# Editing a nanobody against a C-methyltransferase domain-containing protein

The target was a C-methyltransferase domain-containing protein from the Cyanobacteriota/Melainabacteria group.

Target sequence: MIKGIKMQYFEEFLKKINFEKQLKKMAKVYKNKKILIYGAGSFYEVLHSNYDLSCLNIIGISDKNKTAGNVQTLYGYPAIKPGDIKKINPDVILVGLPDPIYLIEALKIDYSGIKIAPLVNKDRIEFLREILKI

Starting nanobody, numbered sequentially along the chain: QVQLVESGGGLVQAGGSLRLSCAASGRTDNIVGGGWFRQAPGKEREFVAVVLIDNGATDYAHSVKGRFTISRDNAKNTVYLQMNSLKPEDTAVYYCAVLTELPGGLYKRYWGQGTQVTVSS

Computed backbone of the complex, before any changes:
């Protein structure tokens, strides 16, 4: 059994950094922009379950593993295969991982010309400290 | 999978110094960062210090700031804790931990076996 980080720890961390406030600011920054979410694992599940993301114009969700097949929707949004992202032509890709730096760099190569940013802005050292404390 | 081996603990007089080492072996190319925690008898484990592998950024518990320094040597896959101006209150088992990132956005923690640090007055 792989010992993963319990989802409740992600919940507590998001409260500590006041993600609700970040979300409201993002809604203003990305007003009228087409947003694609990349990365739909357990961290994104916590975000979707605990926060109202409807303030963002999310036009689809992509995940290398979960959207590779015949999946039509994820979390109530269109499931977009990675190969179809350029056809969808989002204004921004927001990455739904807790430490997305690696994936952001890879996506910048694959989807040059599209803005790539983290869905959650956090202090990386604070994240490391809090996750190891659990 | 990662194996961690701590070393450098022991008995030291108050005011003295010790240097702890945490050597990582196995698959080490996915380590995000590491840190030190400690547990005194009858107490909960507490945070001491953390360091990010890629840029060396650090953070410390308030009780050790200015006395303890965490560092890393990426070539040796080793994290260090330099402990100066030791106090009897620093007596504990010190545990190394690292955080790894796995495919699919999964994270896994690994812990060492612990090394005893005893500070006598």
């Amino acid at each position: 059994m792989i010992k993963g980080i319990k989802m409740q720890y992600f919940e507590e961390f998001l409260k500590k950094i006041n993600f609700e406030k970040q979300l409201k600011k993002m809604a203003k920054v990305y007003k009228n922009k087409k947003i694609l979410i990349y990365g739909a694992g357990s961290f994104y599940e916590v975000l979707h379950s605990n926060y109202d993301l409807s303030c963002l114009n999310i036009i689809g969700i992509s995940d290398k593993n979960k959207t590779a097949g015949n999946v039509q929707t994820l979390y109530g949004y269109p499931a977009i295969k990675p190969g179809d992202i350029k056809k969808i032509n989002p204004d921004v890709i927001l990455v739904g991982l807790p430490d997305p730096i690696y994936l952001i760099e890879a996506l910048k190569i694959d989807y040059s010309g599209i803005k790539i940013a983290p869905l959650v802005n956090k202090d990386r050292i604070e994240f490391l400290r809090e996750i190891l404390k659990i | 999978q990662v194996q961690l081996v701590e070393s450098g603990g022991g008995l030291v007089q108050a005011g003295g110094s010790l240097r702890l080492s945490c050597a990582a072996s196995g698959r080490t190319d996915n380590i995000v960062g590491g840190g030190w925690f400690r547990q005194a008898p009858g107490k909960e484990r507490e945070f001491v210090a953390v360091v990010l592998i890629d840029n060396g950024a650090t953070d410390y518990a308030h009780s050790v700031k200015g006395r303890f320094t965490i560092s890393r040597d990426n070539a040796k896959n080793t994290v260090y804790l330099q402990m100066n101006s030791l106090k009897p209150e620093d007596t504990a088992v010190y545990y190394c931990a690292v955080l790894t990132e796995l495919p699919g956005g999964l994270y896994k923690r690994y812990w060492g076996q612990g090394t005893q640090v005893t500070v006598s007055s």

All structures and binding outcomes here were predicted by building and scoring models, and none was measured.

Step 1. The edits D54M, Y107H and R109Y together ranked far worse than the starting design, which remained the incumbent. Binder Asp54 had formed a salt bridge with target Arg124, and binder Tyr107 had lain against target Pro98 and Asp99. Binder Arg109 had hydrogen-bonded to the target backbone at Leu132 and Ile134. The variant could not be placed reliably, and although lost polar contacts were a plausible cause, no single edit could be blamed.

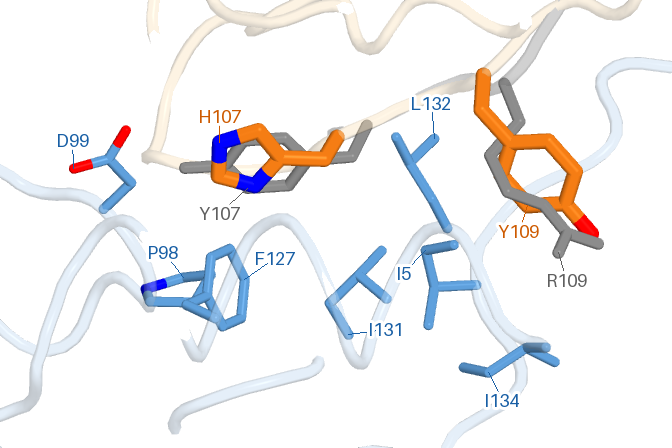
R109Y and Y107H laid onto the earlier pose near target Pro98, Asp99, Leu132 and Ile134, with old side chains gray, new ones orange and target residues blue. In every panel, a dashed line is a polar contact in that particular model; only those that persist from model to model count as bonds in the text.

Step 2. With G34A, D54S and K108Y, computed binding went down sharply. Binder Gly34 had grazed target Leu128 and Leu132, and binder Lys108 had rested on target Ile2. No dependable binding geometry emerged. Serine could not preserve the salt bridge to target Arg124, and alanine may have crowded the leucines, but these effects were not separated.

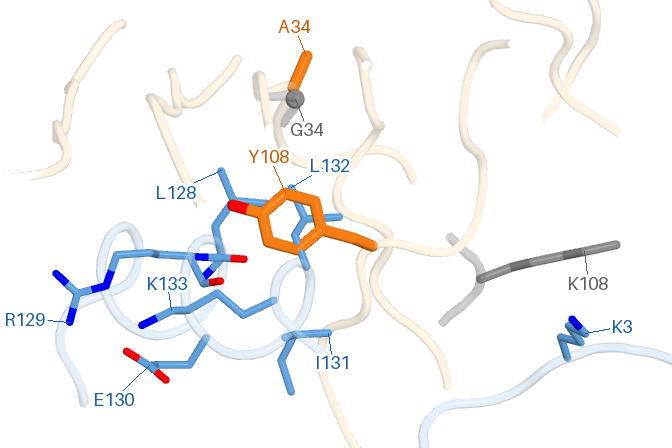
K108Y and G34A laid onto the earlier pose, with target Lys3, Leu128 and Leu132.

Step 3. I31T ranked about level with the incumbent and was not kept. Binder Ile31 had made no lasting target contact, and threonine only brushed target Tyr102. A smaller, more polar side chain apparently mattered little at this edge of CDR1.

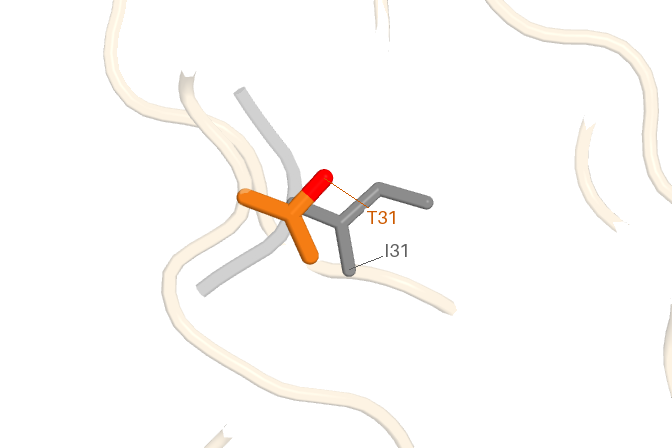
I31T, with no target residue close enough to be drawn.

Step 4. The combination of A57L, D59E and R109I was far inferior by the score. In CDR2, Ala57 had lightly touched target Ile125, and Asp59 had formed a salt bridge with target Arg129. Glutamate kept the charge but lengthened the side chain, while isoleucine could not supply the side-chain hydrogen bonds of binder Arg109. The variant's placement was too uncertain to show which change mattered.

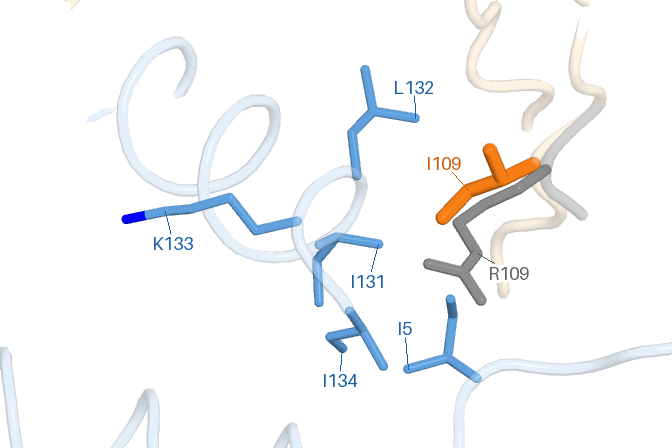
R109I laid onto the earlier pose, with target Ile5, Ile131, Leu132 and Ile134.

Step 5. E101L left computed binding essentially unchanged, and the incumbent stayed. Binder Glu101 had only just reached target Asp99, and leucine found no steady partner. Contacts of binder Phe47 with target Lys133 and of binder Tyr107 with target Asp99 also disappeared. Removing a charge near another acid may have offset those losses, or all these changes may have been minor.

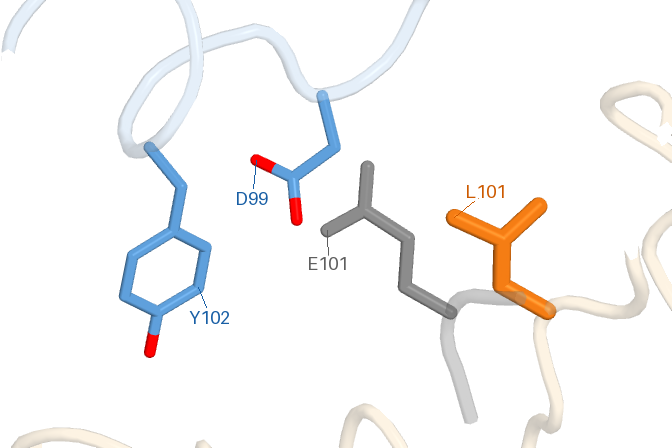
E101L with target Asp99 and Tyr102.

Step 6. V98L ranked better and became the incumbent. This CDR3 residue made only marginal contact with target Leu132, whether as valine or leucine. The gains appeared at target Tyr102, which acquired packing from binder Asn30 and Glu101 and a hydrogen bond with the backbone of binder Ile31. The larger side chain therefore seemed to act indirectly, perhaps by adjusting how CDR1 and CDR3 sat.

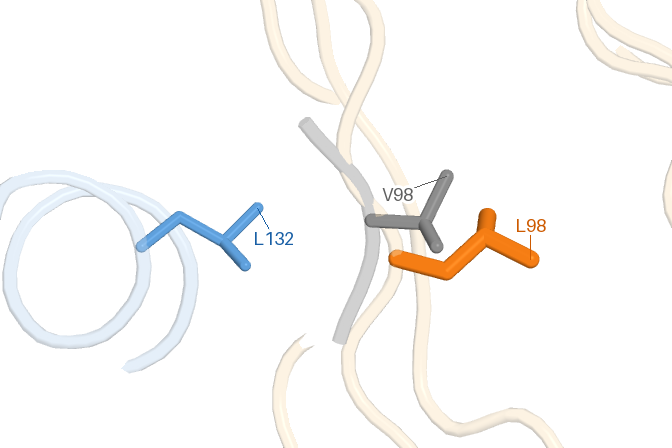
V98L with target Leu132.

Step 7. With R109I alone, computed binding went up, and the edit was carried forward. Binder Arg109 had hydrogen-bonded to the target backbone at Ile131 and Ile134 and leaned on target Leu132 and Ile134. Isoleucine instead nestled against target Ile131 and Leu132. In this setting, nonpolar packing apparently outweighed the lost hydrogen bonds. That cast suspicion on the other edits of step 4, although V98L had been absent there.

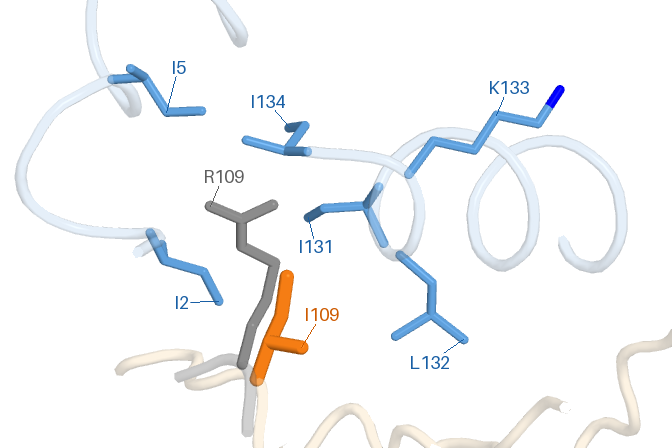
R109I with target Ile131, Leu132 and Ile134.

Step 8. V51T, L99D and I109M together ranked far worse than the incumbent. Binder Val51 had skimmed target Ile125 and Leu128, binder Leu99 had packed against target Leu128 and Ile131, and binder Ile109 against target Ile131 and Leu132. The variant gave no trustworthy complex. Burying aspartate against nonpolar side chains was the likeliest cost, but that edit was not isolated.

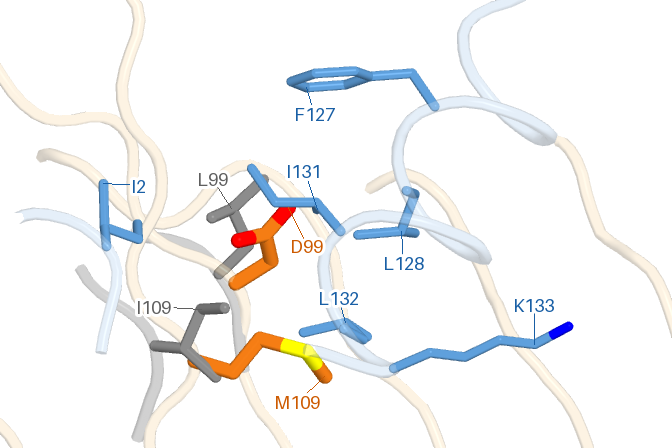
I109M and L99D laid onto the earlier pose, with target Leu128, Ile131 and Leu132.

Step 9. G33M was far inferior by the score. Binder Gly33 had scarcely met target Leu128, whereas methionine reached target Leu128, Arg129 and Leu132, and the nanobody shifted. Binder Val32 gained contact with target Leu128, as did binder Asp54 with target Tyr102. However, binder Ile31 lost its backbone hydrogen bond to that tyrosine, and binder Phe37 and Val50 parted from target Lys133 and Leu128, respectively. The rearrangement seemingly cost more than the new packing returned.

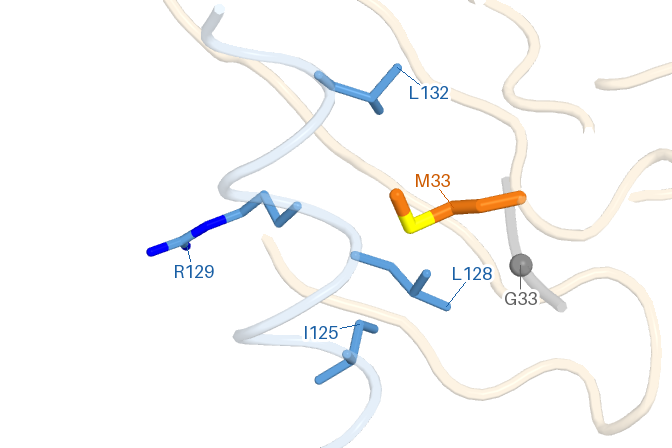
G33M with target Ile125, Leu128, Arg129 and Leu132.

Step 10. Computed binding fell steeply with V50W. Val50, in CDR2, had fitted against Ile125, Leu128 and Arg129 on a target helix, and the tryptophan variant had no well-defined placement. The indole ring was probably too large for a space that valine already filled.

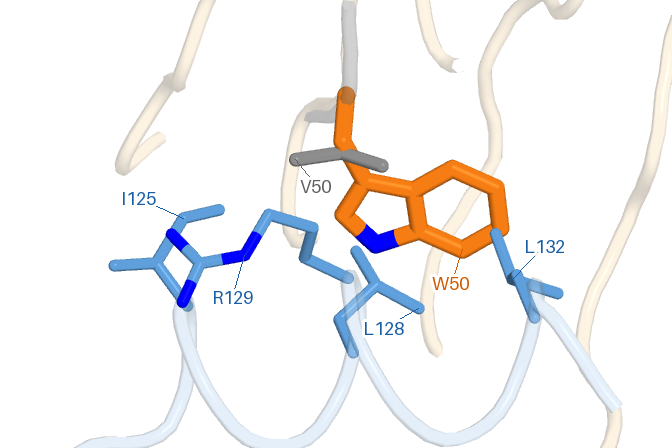
V50W laid onto the earlier pose, with target Ile125, Leu128 and Arg129.

Step 11. K108N made no appreciable difference to the ranking and was not retained. Binder Lys108 now made only a glancing contact with target Ile2, and asparagine sat more fully against it. Neither the positive charge nor that extra contact appeared important.

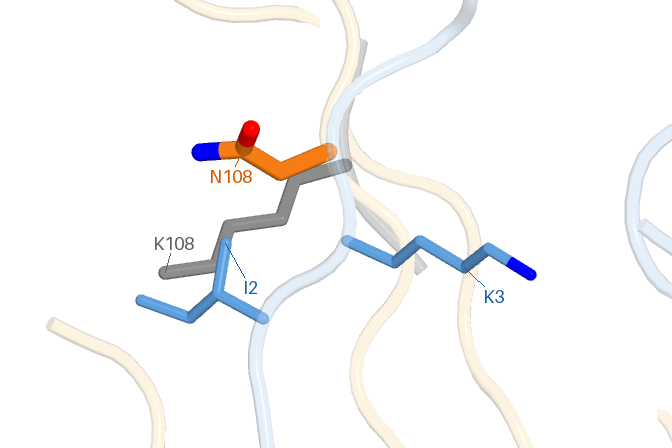
K108N with target Ile2 and Lys3.

Step 12. I31T, G33M and I109R together were superior by the score, giving a new incumbent. The nanobody shifted, and its Met33 lay across target Ile125, Leu128, Arg129 and Leu132. The restored binder Arg109 touched target Leu132 and Ile134, hydrogen-bonding to the latter's backbone. Binder residue 31 lost its hydrogen bond to target Tyr102, while binder Asp54 gained one. Binder Asp59 and Leu99 added packing on target Ile125 and Leu132, respectively, although binder Val50 and Leu52 lost some of theirs on that helix. Taken singly, Thr31 had been neutral, Met33 strongly unfavorable and Arg109 inferior to isoleucine, so the benefit appeared to belong to the combination.

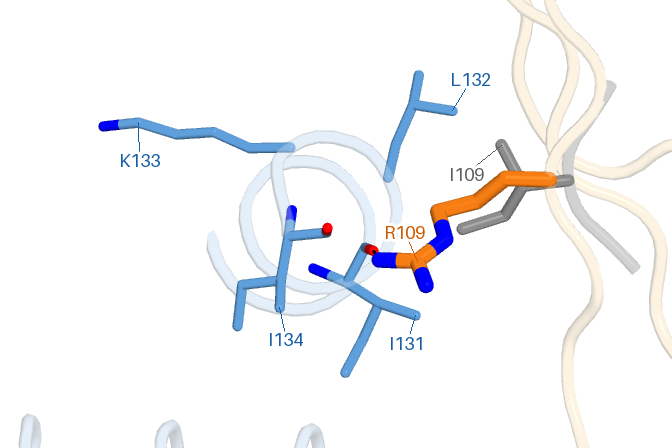
I109R with the old binder laid onto the new pose, near target Ile131, Leu132 and Ile134.

Step 13. The variant carrying G35E, L52F and R109Y ranked far worse. Binder Gly35 had been just within reach of target Leu132, binder Leu52 had rested against target Arg124 and Ile125, and binder Arg109 had hydrogen-bonded to the backbone of target Ile134. No reliable arrangement was found. A charge beside leucine, added aromatic bulk and the lost hydrogen bond were all possible causes.

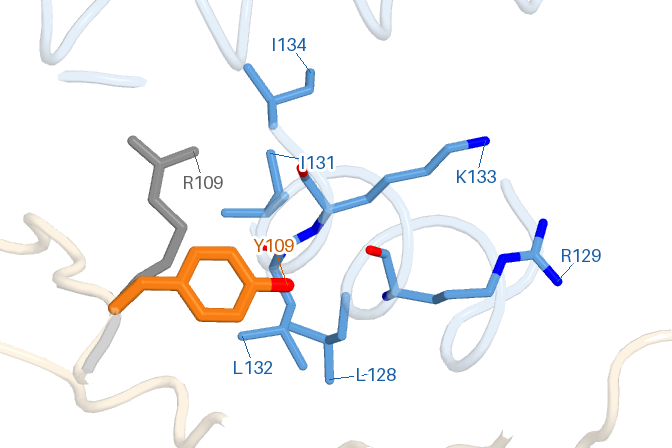
R109Y laid onto the earlier pose, with target Ile131, Leu132 and Ile134.

Step 14. V32W sent computed binding far down. Binder Val32 had only grazed target Leu128, while tryptophan pressed against both that residue and target Asp99. Binder Arg109 also gained hydrogen bonds to the target backbone. Yet binder Leu106 left target Ser42, and binder Tyr107 lost its packing and backbone hydrogen bond with target Tyr9. The bulky CDR1 residue may thus have displaced a more valuable part of CDR3.

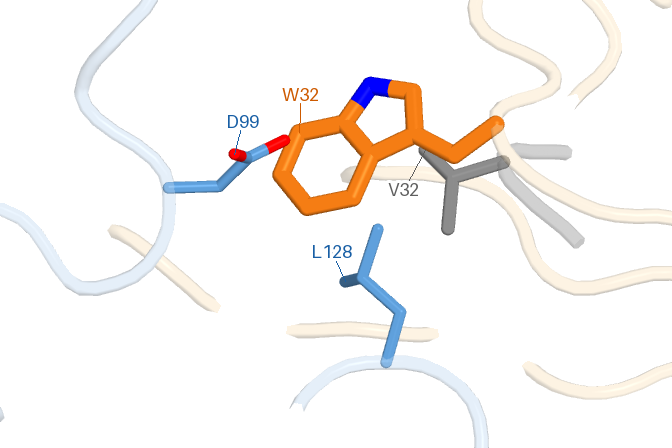
V32W with target Asp99 and Leu128.

Step 15. By the score, D54F was far inferior to the incumbent. Binder Asp54 had combined a salt bridge to target Arg124 with a hydrogen bond and packing at target Tyr102. Phenylalanine kept only the packing. Binder Leu52, Asp59 and Leu106 also lost contacts, and binder Glu101 came close to the like-charged target Asp99. The site appeared to need the carboxylate, which could serve both polar partners.

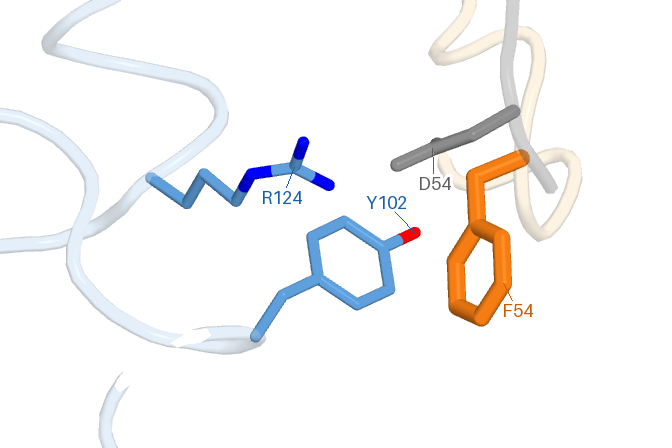
D54F with target Tyr102 and Arg124.

The best design overall came from step 12 and carried I31T, G33M and V98L, with binder position 109 back at arginine. It ranked far better than the start, and its interface was predicted with confidence.

Final sequence: QVQLVESGGGLVQAGGSLRLSCAASGRTDNTVMGGWFRQAPGKEREFVAVVLIDNGATDYAHSVKGRFTISRDNAKNTVYLQMNSLKPEDTAVYYCALLTELPGGLYKRYWGQGTQVTVSS

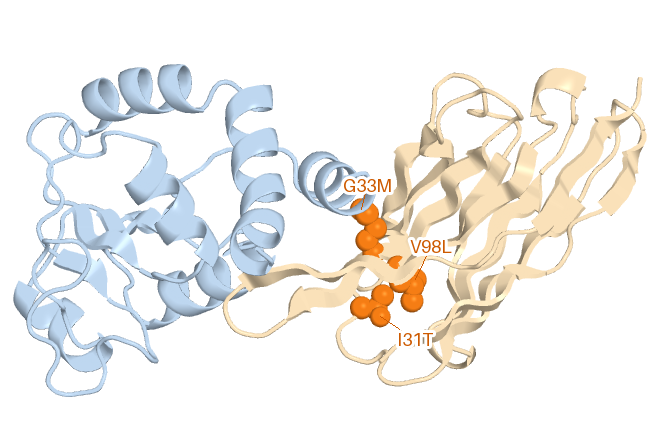
The final complex, with the target pale blue, the binder pale orange and side chains that differ from the start as orange spheres.

The predictions favored a binder that covered the nonpolar helical face of target Ile125, Leu128, Ile131 and Leu132 with fitted hydrophobic side chains. Binder Met33, Phe37, Leu52, Ala97 and Leu99 supplied these, while binder Phe47 and Val50 lay against target Arg129. Acidic residues suited the border, where binder Asp54 paired with target Arg124 and Tyr102, and binder Asp59 with target Arg129.

In CDR3, aromatic Tyr107 sat among target Tyr9, Phe10, Pro98, Phe127, Leu128 and Ile131, supported by binder Leu106 and the Gly104 backbone at target Ser42. Leucine was preferred to valine at binder position 98, apparently indirectly. Other preferences depended on context: binder Ile109 ranked better than arginine alongside Gly33, whereas Met33 was favored only when introduced with Thr31 and Arg109.

The predictions disfavored tryptophan at binder positions 32 and 50, and phenylalanine in place of binder Asp54. Less certainly, since the evidence came from combined edits, they argued against acids facing the nonpolar helix surface and against tyrosine at binder position 109. Extra contacts at an edited residue were a poor guide to computed binding unless weighed against changes across the whole interface.